Client: This site on 2-C-methyl-D-erythritol 2,4-cyclodiphosphate synthase mixes arginines and aspartates with greasy patches and glycines, spread over helices and loops. How can an antibody Fv cover the nonpolar parts while satisfying the charges?

Target: MADIPPIRIGQGFDVHVFGEGDHVMLGGVRVPHERGVVAHSDGDVALHALCDAILGALALGDIGVHFPPSDERWRGADSLGLLRHCVGLAVDRGWRLGNADITVVCERPKVGPHAALMRERIAGACGVGVDAVSVKATTSEKLGFTGRGEGIAAQAVALLVKA

Starting Fv: VH: EVQLVQSGAEVKKPGSSVKVSCKASGYTMRYYDSHWVRQAPGQSLEWIGYIFLPLDKTDYNQKFKNRATLTVDNPTNTAYMELSSLRSEDTAFYYCVNLIFSLDYWGQGTLVTVSS VL: DIQLTQSPSTLSASVGDRVTITCRASESLIGFPFFSPTWFQQKPGKAPKLLMYAVSILASGVPSRFSGSGSGTEFTLTISSLQPDDFATYYCQQLSNGRWSFGQGTKVEVK

This is the structural model for those sequences.
Amino acid sequence: MADIPPIRIGQGFDVHVFGEGDHVMLGGVRVPHERGVVAHSDGDVALHALCDAILGALALGDIGVHFPPSDERWRGADSLGLLRHCVGLAVDRGWRLGNADITVVCERPKVGPHAALMRERIAGACGVGVDAVSVKATTSEKLGFTGRGEGIAAQAVALLVKA
Amino acid sequence: EVQLVQSGAEVKKPGSSVKVSCKASGYTMRYYDSHWVRQAPGQSLEWIGYIFLPLDKTDYNQKFKNRATLTVDNPTNTAYMELSSLRSEDTAFYYCVNLIFSLDYWGQGTLVTVSS
Amino acid sequence: DIQLTQSPSTLSASVGDRVTITCRASESLIGFPFFSPTWFQQKPGKAPKLLMYAVSILASGVPSRFSGSGSGTEFTLTISSLQPDDFATYYCQQLSNGRWSFGQGTKVEVK
């Protein structure tokens, strides 16, 4: 039986429906938009997907297990704080983030103009260099709930390395 | 319930050091930023710095950068603030403050008096 | 670092008065960090007590006569009808990137 390398991968996926508001939180950045999202926290779909990726790599479940909506302490929570908590769980177990790759799926708002700042904010929260964080966007070609402008989705992949 | 309990009042001489403790209950302190703030009598609140233990990240108000040291002892769930080279103007209430997402939790304060 | 300036520094008022305290930031606080500014109430000999966060969200147990508003660099705390329990010093706080600043305080005292 071959030895398993001292790496772990995780994947996360999150979705929020559009609702009232004038902005969307994405990657720790306030992005102007004609609508907001419906969420208990600040609704940052990109950071929630990354949290799930980190938790998944640790086999610790998902964001809802660690930050249940019934706990008033996260009402309106800053998702960079949730991410830092997940990083703390990884470090406790002898792991650190190697790199992360995030894809936001939405017709609007446009993510590209904000991606550099998103990468900086995520890298800071994870304790890594900016070159370890990728933030990308795509439309769904007007197909499905994202294509109809009903909400925003994000996927994230995280590589953890033995610290 | 979330609670922060600080060590008792201290009387110190100029040039010495003080170490104030802050024991947390009701949550695991190291997953959040541990901040310290002081208030001289009759003065405004003054931020000293913070520590985020998992990344060994500290950041300090420039005023205190070379004199303050912040640590967290994970087994005892206790944060510490050490201030060296004490002067009379360091006489103040020292508070530990933990931000659990949107909510600030404050310790009861520790009076440090610096006098000859 | 972001500096916060409160006005007025001292305010004399009577029970029932509408009181407004202003906090001005040296840089825009819109969206970063999400929870700025925060307001605290402090009475003599006591630790500061959380009053309001995220510009306008009341902390648990805070009466509805307190409200907050503002955006960008200018924010206000309003007490719609001052009560005897409201004579205290009020501070605003910002939390940008983990680096905190406080306003110099506004003392609300009996006229």

Consultant: Every structure and binding outcome here comes from computation, not from experiment. Numbering is sequential along each chain; H: and L: mark the heavy and light chains, and unprefixed residues are the target's.

In the starting model, H:F101 rests against F67, W74, A77, G81 and L82, while H:Y31 lies along H85, G88, L89 and D92. Salt bridges join H:R30 to D92 and H:D33 to R84. Each candidate is compared with the parent, the best design so far.

Client: Does H:P54L with L:F35W improve binding?

Consultant: No, it is a large predicted regression. In the parent, H:P54 sits against G88 and L:F35 against D78. Both replacements are bulkier and might crowd those surfaces, but the candidate has no reliable pose in which to check that.

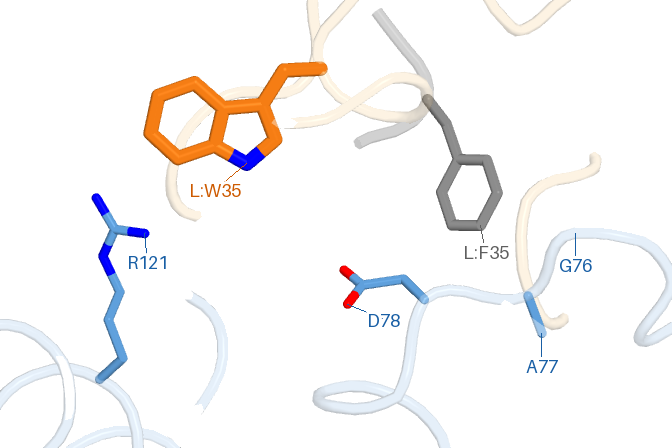
L:F35W, overlaid on the parent's pose near G76, A77, D78 and R121, with the old side chain gray, the new one orange and target residues blue. In every panel, a dashed line is a polar contact in that particular model; the discussion ignores those that don't recur across predictions.

Client: How does binding shift, if at all, with H:D33V, L:F32S, L:I57V and L:N97V?

Consultant: The prediction shifts sharply downward, leaving the binding mode uncertain. Valine cannot keep the H:D33 salt bridge to R84, and serine lacks the ring that L:F32 lays against R121. L:N97 only grazes R121, and L:I57 has no lasting contact. The lost charge pair is a plausible cause, though it isn't isolated.

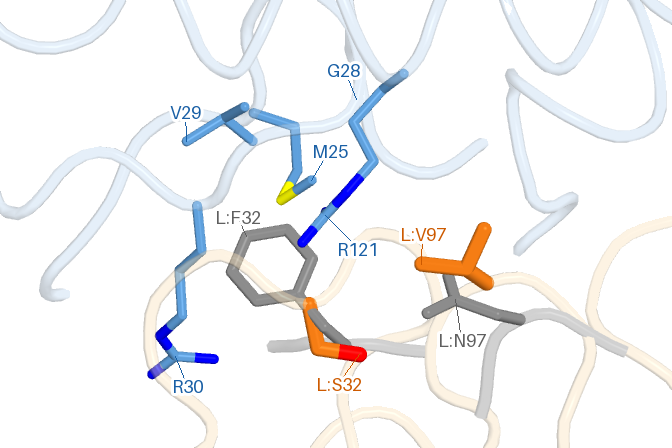
L:F32S and L:N97V beside M25, G28, V29, R30 and R121.

Client: H:F52I plus H:S102N: good idea or bad idea?

Consultant: Bad idea; predicted binding drops steeply, and no dependable pose emerges. H:F52 lies against R84, and an aromatic face suits arginine's flat, charged end in a way isoleucine cannot copy. H:S102 just brushes R75, so its contacts say little about asparagine's effect.

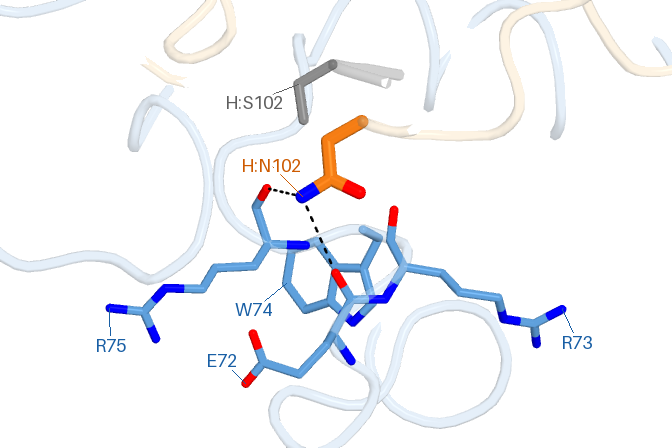
H:S102N near E72, R73, W74 and R75.

Client: Is the candidate with H:Y32R, L:G31Y, L:F35W and L:N97F an improvement?

Consultant: No, it is predicted to be far worse. In the parent, H:Y32 lightly touches W74 and H85, L:G31 skims R30, L:N97 skims R121, and L:F35 meets D78. Three larger aromatic side chains may overfill the light chain's edge of the interface, but without a trustworthy pose that is a guess.

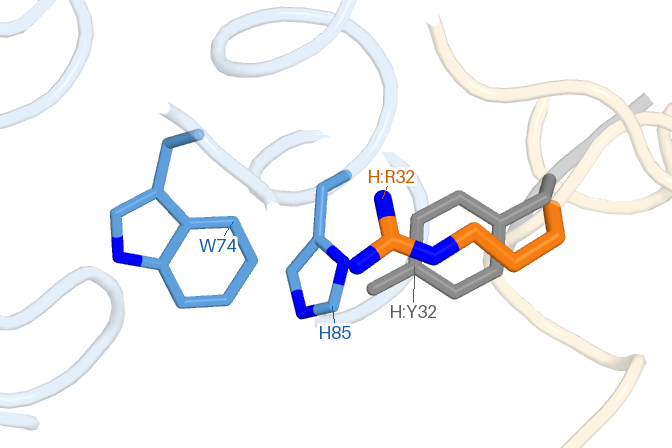
H:Y32R overlaid on the parent's pose, next to W74 and H85.

Client: Which way does binding move with H:F52H, H:P54A, L:F35N and L:P37L?

Consultant: Far downward in the model, with no settled placement. The substitutions alter the ring against R84, the proline against G88 and the ring against D78. L:P37 makes no consistent contact, but replacing prolines can loosen loops, so the damage could also be indirect.

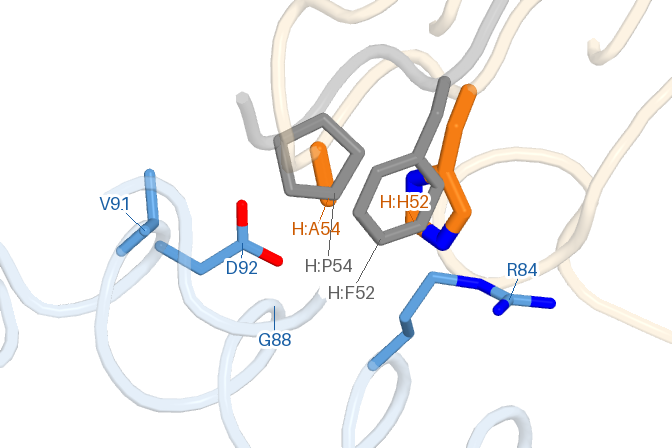
H:P54A and H:F52H with R84, G88, V91 and D92.

Client: What about L:I30D with L:F35N, good or bad?

Consultant: Good; predicted affinity rises. L:D30 only grazes R30, as the isoleucine does, and L:N35 touches D78 more lightly than the phenylalanine. The contacts don't explain the gain, although an acid near arginine and an amide near aspartate are chemically reasonable. L:F35N also appears in the previous candidate, so its companions evidently matter. Both substitutions carry forward into the new parent.

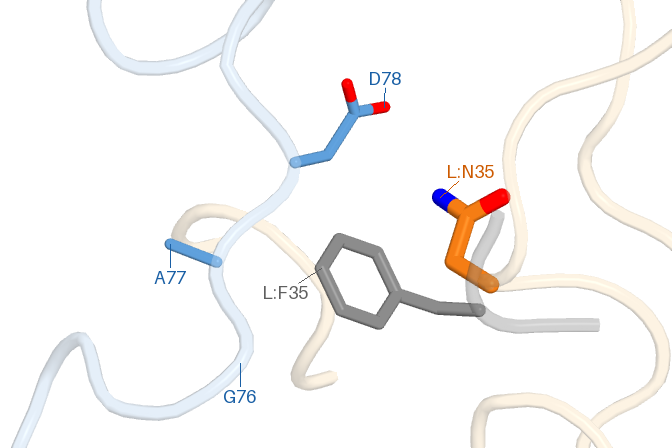
L:F35N beside G76, A77 and D78.

Client: Do H:S102I and L:G31R improve on that parent?

Consultant: No, the predicted regression is large. H:S102 skims G76, A77 and D78, whereas isoleucine presses on G76 and has no hydroxyl to offer this loop. L:G31 makes a backbone hydrogen bond with R121; the arginine loses it and only brushes R30, L117 and R121. Adding positive charge between two target arginines is probably unfavorable.

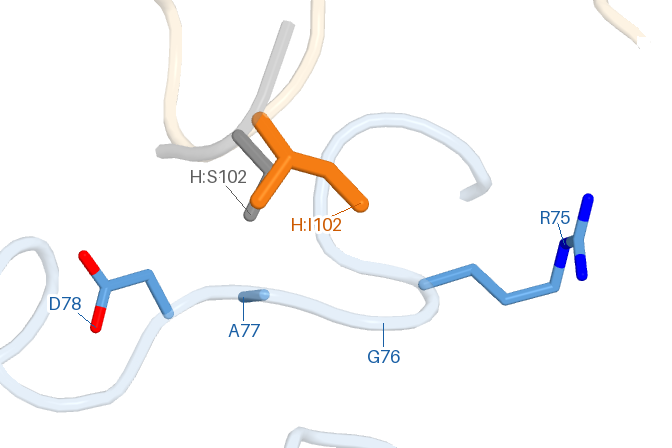
H:S102I against R75, G76, A77 and D78.

Client: How does binding respond to H:G26Y, H:Y31I, H:P54Y and H:F101L?

Consultant: It is expected to fall a long way, and the pose becomes unreliable. Isoleucine cannot make H:Y31's hydrogen bond to D92, and leucine offers less surface than H:F101 to the patch around F67 and W74. Bulky tyrosines also replace H:P54, which now meets G88 and V91, and H:G26, at the fringe near R73. Any of these could contribute.

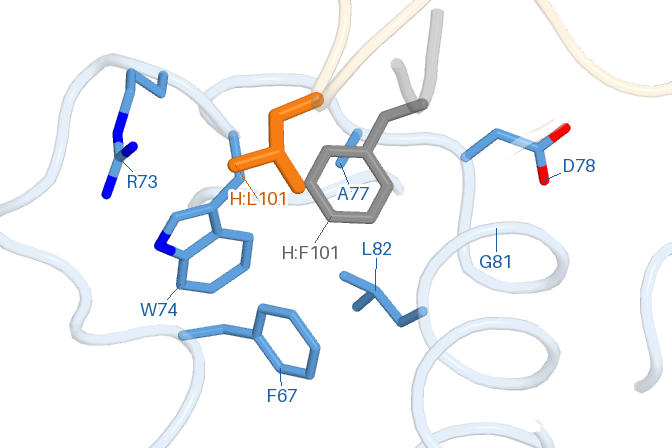
H:F101L overlaid on the parent's pose, among F67, R73, W74, A77, D78, G81 and L82.

Client: Is H:Y32F with H:F52M a good idea?

Consultant: A bad one; modelled binding drops heavily, with no convincing pose. In this parent H:Y32 hydrogen-bonds to H85, and phenylalanine lacks the hydroxyl. Methionine removes the aromatic face against R84. Both substitutions look conservative, yet each may give up a specific interaction.

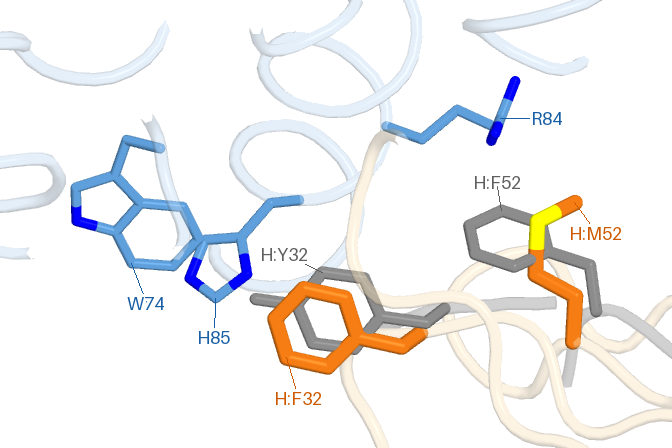
H:Y32F and H:F52M near W74, R84 and H85.

Client: Would H:L55Q and L:F34Y be an improvement?

Consultant: No, they are computed to be much worse. H:L55 covers V87, C126 and G127, a largely nonpolar spot where glutamine's amide may be poorly satisfied. L:F34 rests against D42. A hydroxyl might seem welcome there, but no clear pose emerges to show whether it fits.

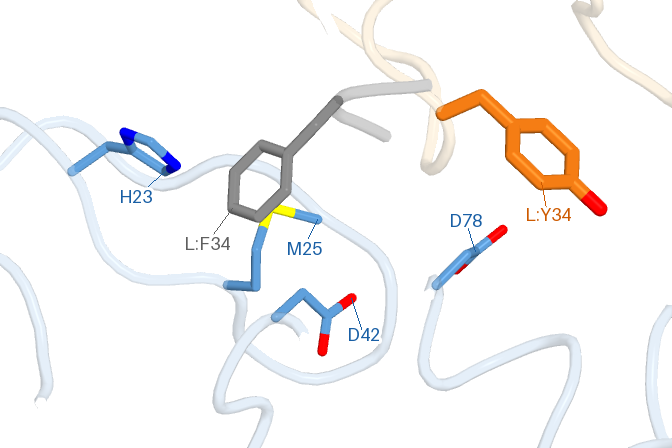
L:F34Y with H23, M25, D42 and D78.

Client: Is there any shift with H:R30K, H:Y31V, L:D30Y and L:F34A?

Consultant: A large downward one is predicted, and the new contacts can't be determined. Lysine could preserve H:R30's salt bridge to D92, but valine cannot match H:Y31's reach along the helix or its hydrogen bond. Alanine strips away the ring against D42, and tyrosine removes the acid near the target's R30.

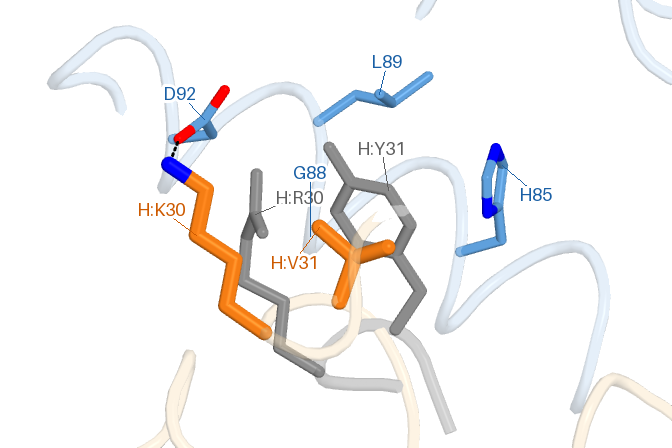
H:Y31V and H:R30K beside H85, G88, L89 and D92.

Client: H:F52H together with H:S102N: good or bad for binding?

Consultant: Bad; expected affinity falls sharply, again without a firm pose. Histidine offers R84 a smaller, more polar ring, and asparagine adds bulk where serine skims G76, A77 and D78. Isoleucine, methionine and histidine at H:52 all appear in poor candidates, which suggests keeping phenylalanine, although none is tested alone.

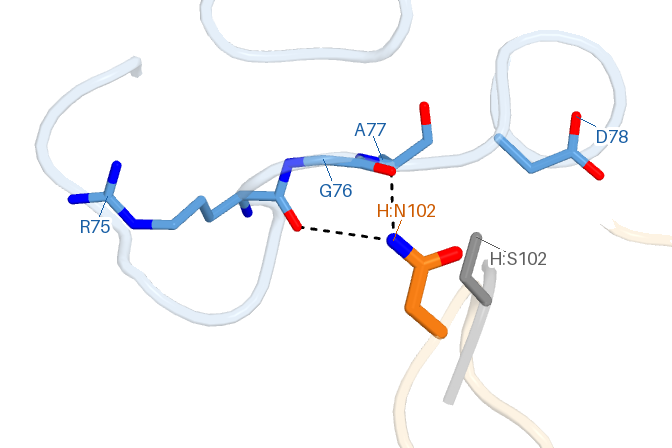
H:S102N next to R75, G76, A77 and D78.

Client: Do H:K57E, L:G31E, L:P33S and L:S96Y improve binding?

Consultant: Yes, the predicted improvement is large. H:K57 has no stable contact, whereas H:E57 forms a salt bridge with R84, which H:D33 also engages. L:E31 keeps the backbone hydrogen bond to R121 and adds packing against L117. L:S33 gives up proline's faint contact with M25, and L:Y96 brushes R121, which the serine doesn't steadily reach.

Elsewhere, H:Y32 now packs against H85, while L:Y53 and L:L58 gain hydrogen bonds with R75, through its backbone and L:L58's backbone respectively. Better charge matching is a reasonable inference, but the credit belongs to the set. All four carry forward.

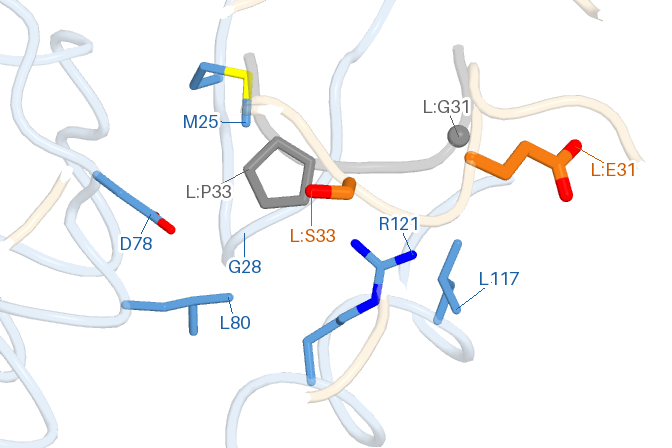
L:G31E and L:P33S among M25, G28, D78, L80, L117 and R121.

Client: Where does binding go with H:Y31M, H:D33N, H:P54A and H:L103I?

Consultant: Steeply down in the prediction, with no credible pose. Methionine lacks the hydroxyl that H:Y31 offers D92, and asparagine neutralizes the H:D33 partner of R84. Alanine offers G88 and V91 less than proline does, and isoleucine reshapes the side chain resting on R73. The individual costs can't be separated, and the parent stays.

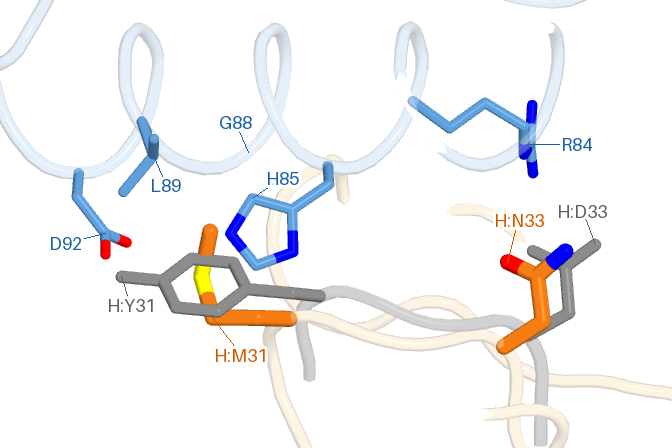
H:Y31M and H:D33N overlaid on the parent's pose, with R84, H85, G88, L89 and D92.

Client: Which design is best overall?

Consultant: The one carrying H:K57E, L:I30D, L:G31E, L:P33S, L:F35N and L:S96Y. It is predicted to bind far better than the start, with a confidently modelled interface.

Final Fv: VH: EVQLVQSGAEVKKPGSSVKVSCKASGYTMRYYDSHWVRQAPGQSLEWIGYIFLPLDETDYNQKFKNRATLTVDNPTNTAYMELSSLRSEDTAFYYCVNLIFSLDYWGQGTLVTVSS VL: DIQLTQSPSTLSASVGDRVTITCRASESLDEFSFNSPTWFQQKPGKAPKLLMYAVSILASGVPSRFSGSGSGTEFTLTISSLQPDDFATYYCQQLYNGRWSFGQGTKVEVK

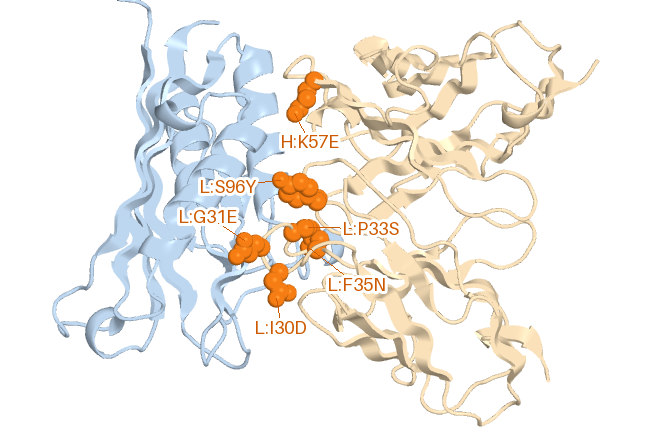
The whole final complex, with the target pale blue, the binder pale orange and side chains that differ from the start as orange spheres.

Client: So what does this target want from a binder?

Consultant: The predictions favor a hydrophobic and aromatic core: H:F101 on the F67 and W74 patch, H:Y31 along the helix to D92, H:Y32 at H85, and H:F52 against R84. Compact H:P54 suits G88 and V91, H:L55 covers V87 and C126, and L:F34 meets M25 and D42.

Around that core they favor matched charges, with H:D33 and H:E57 at R84, H:R30 at D92, and acidic residues at L:30 and L:31 near the target's arginines. The loop from R75 to D78 takes polar partners: in the final model, H:S102 hydrogen-bonds to the backbone of G76 and D78, L:N35 to D78, and L:Y53 to the backbone of R75.

They disfavor removing the core's rings or hydroxyls, neutralizing H:D33, placing arginine at L:31, and adding bulk at H:54, H:102 or L:35. Every candidate changes several residues at once, so these preferences are inferred from combinations.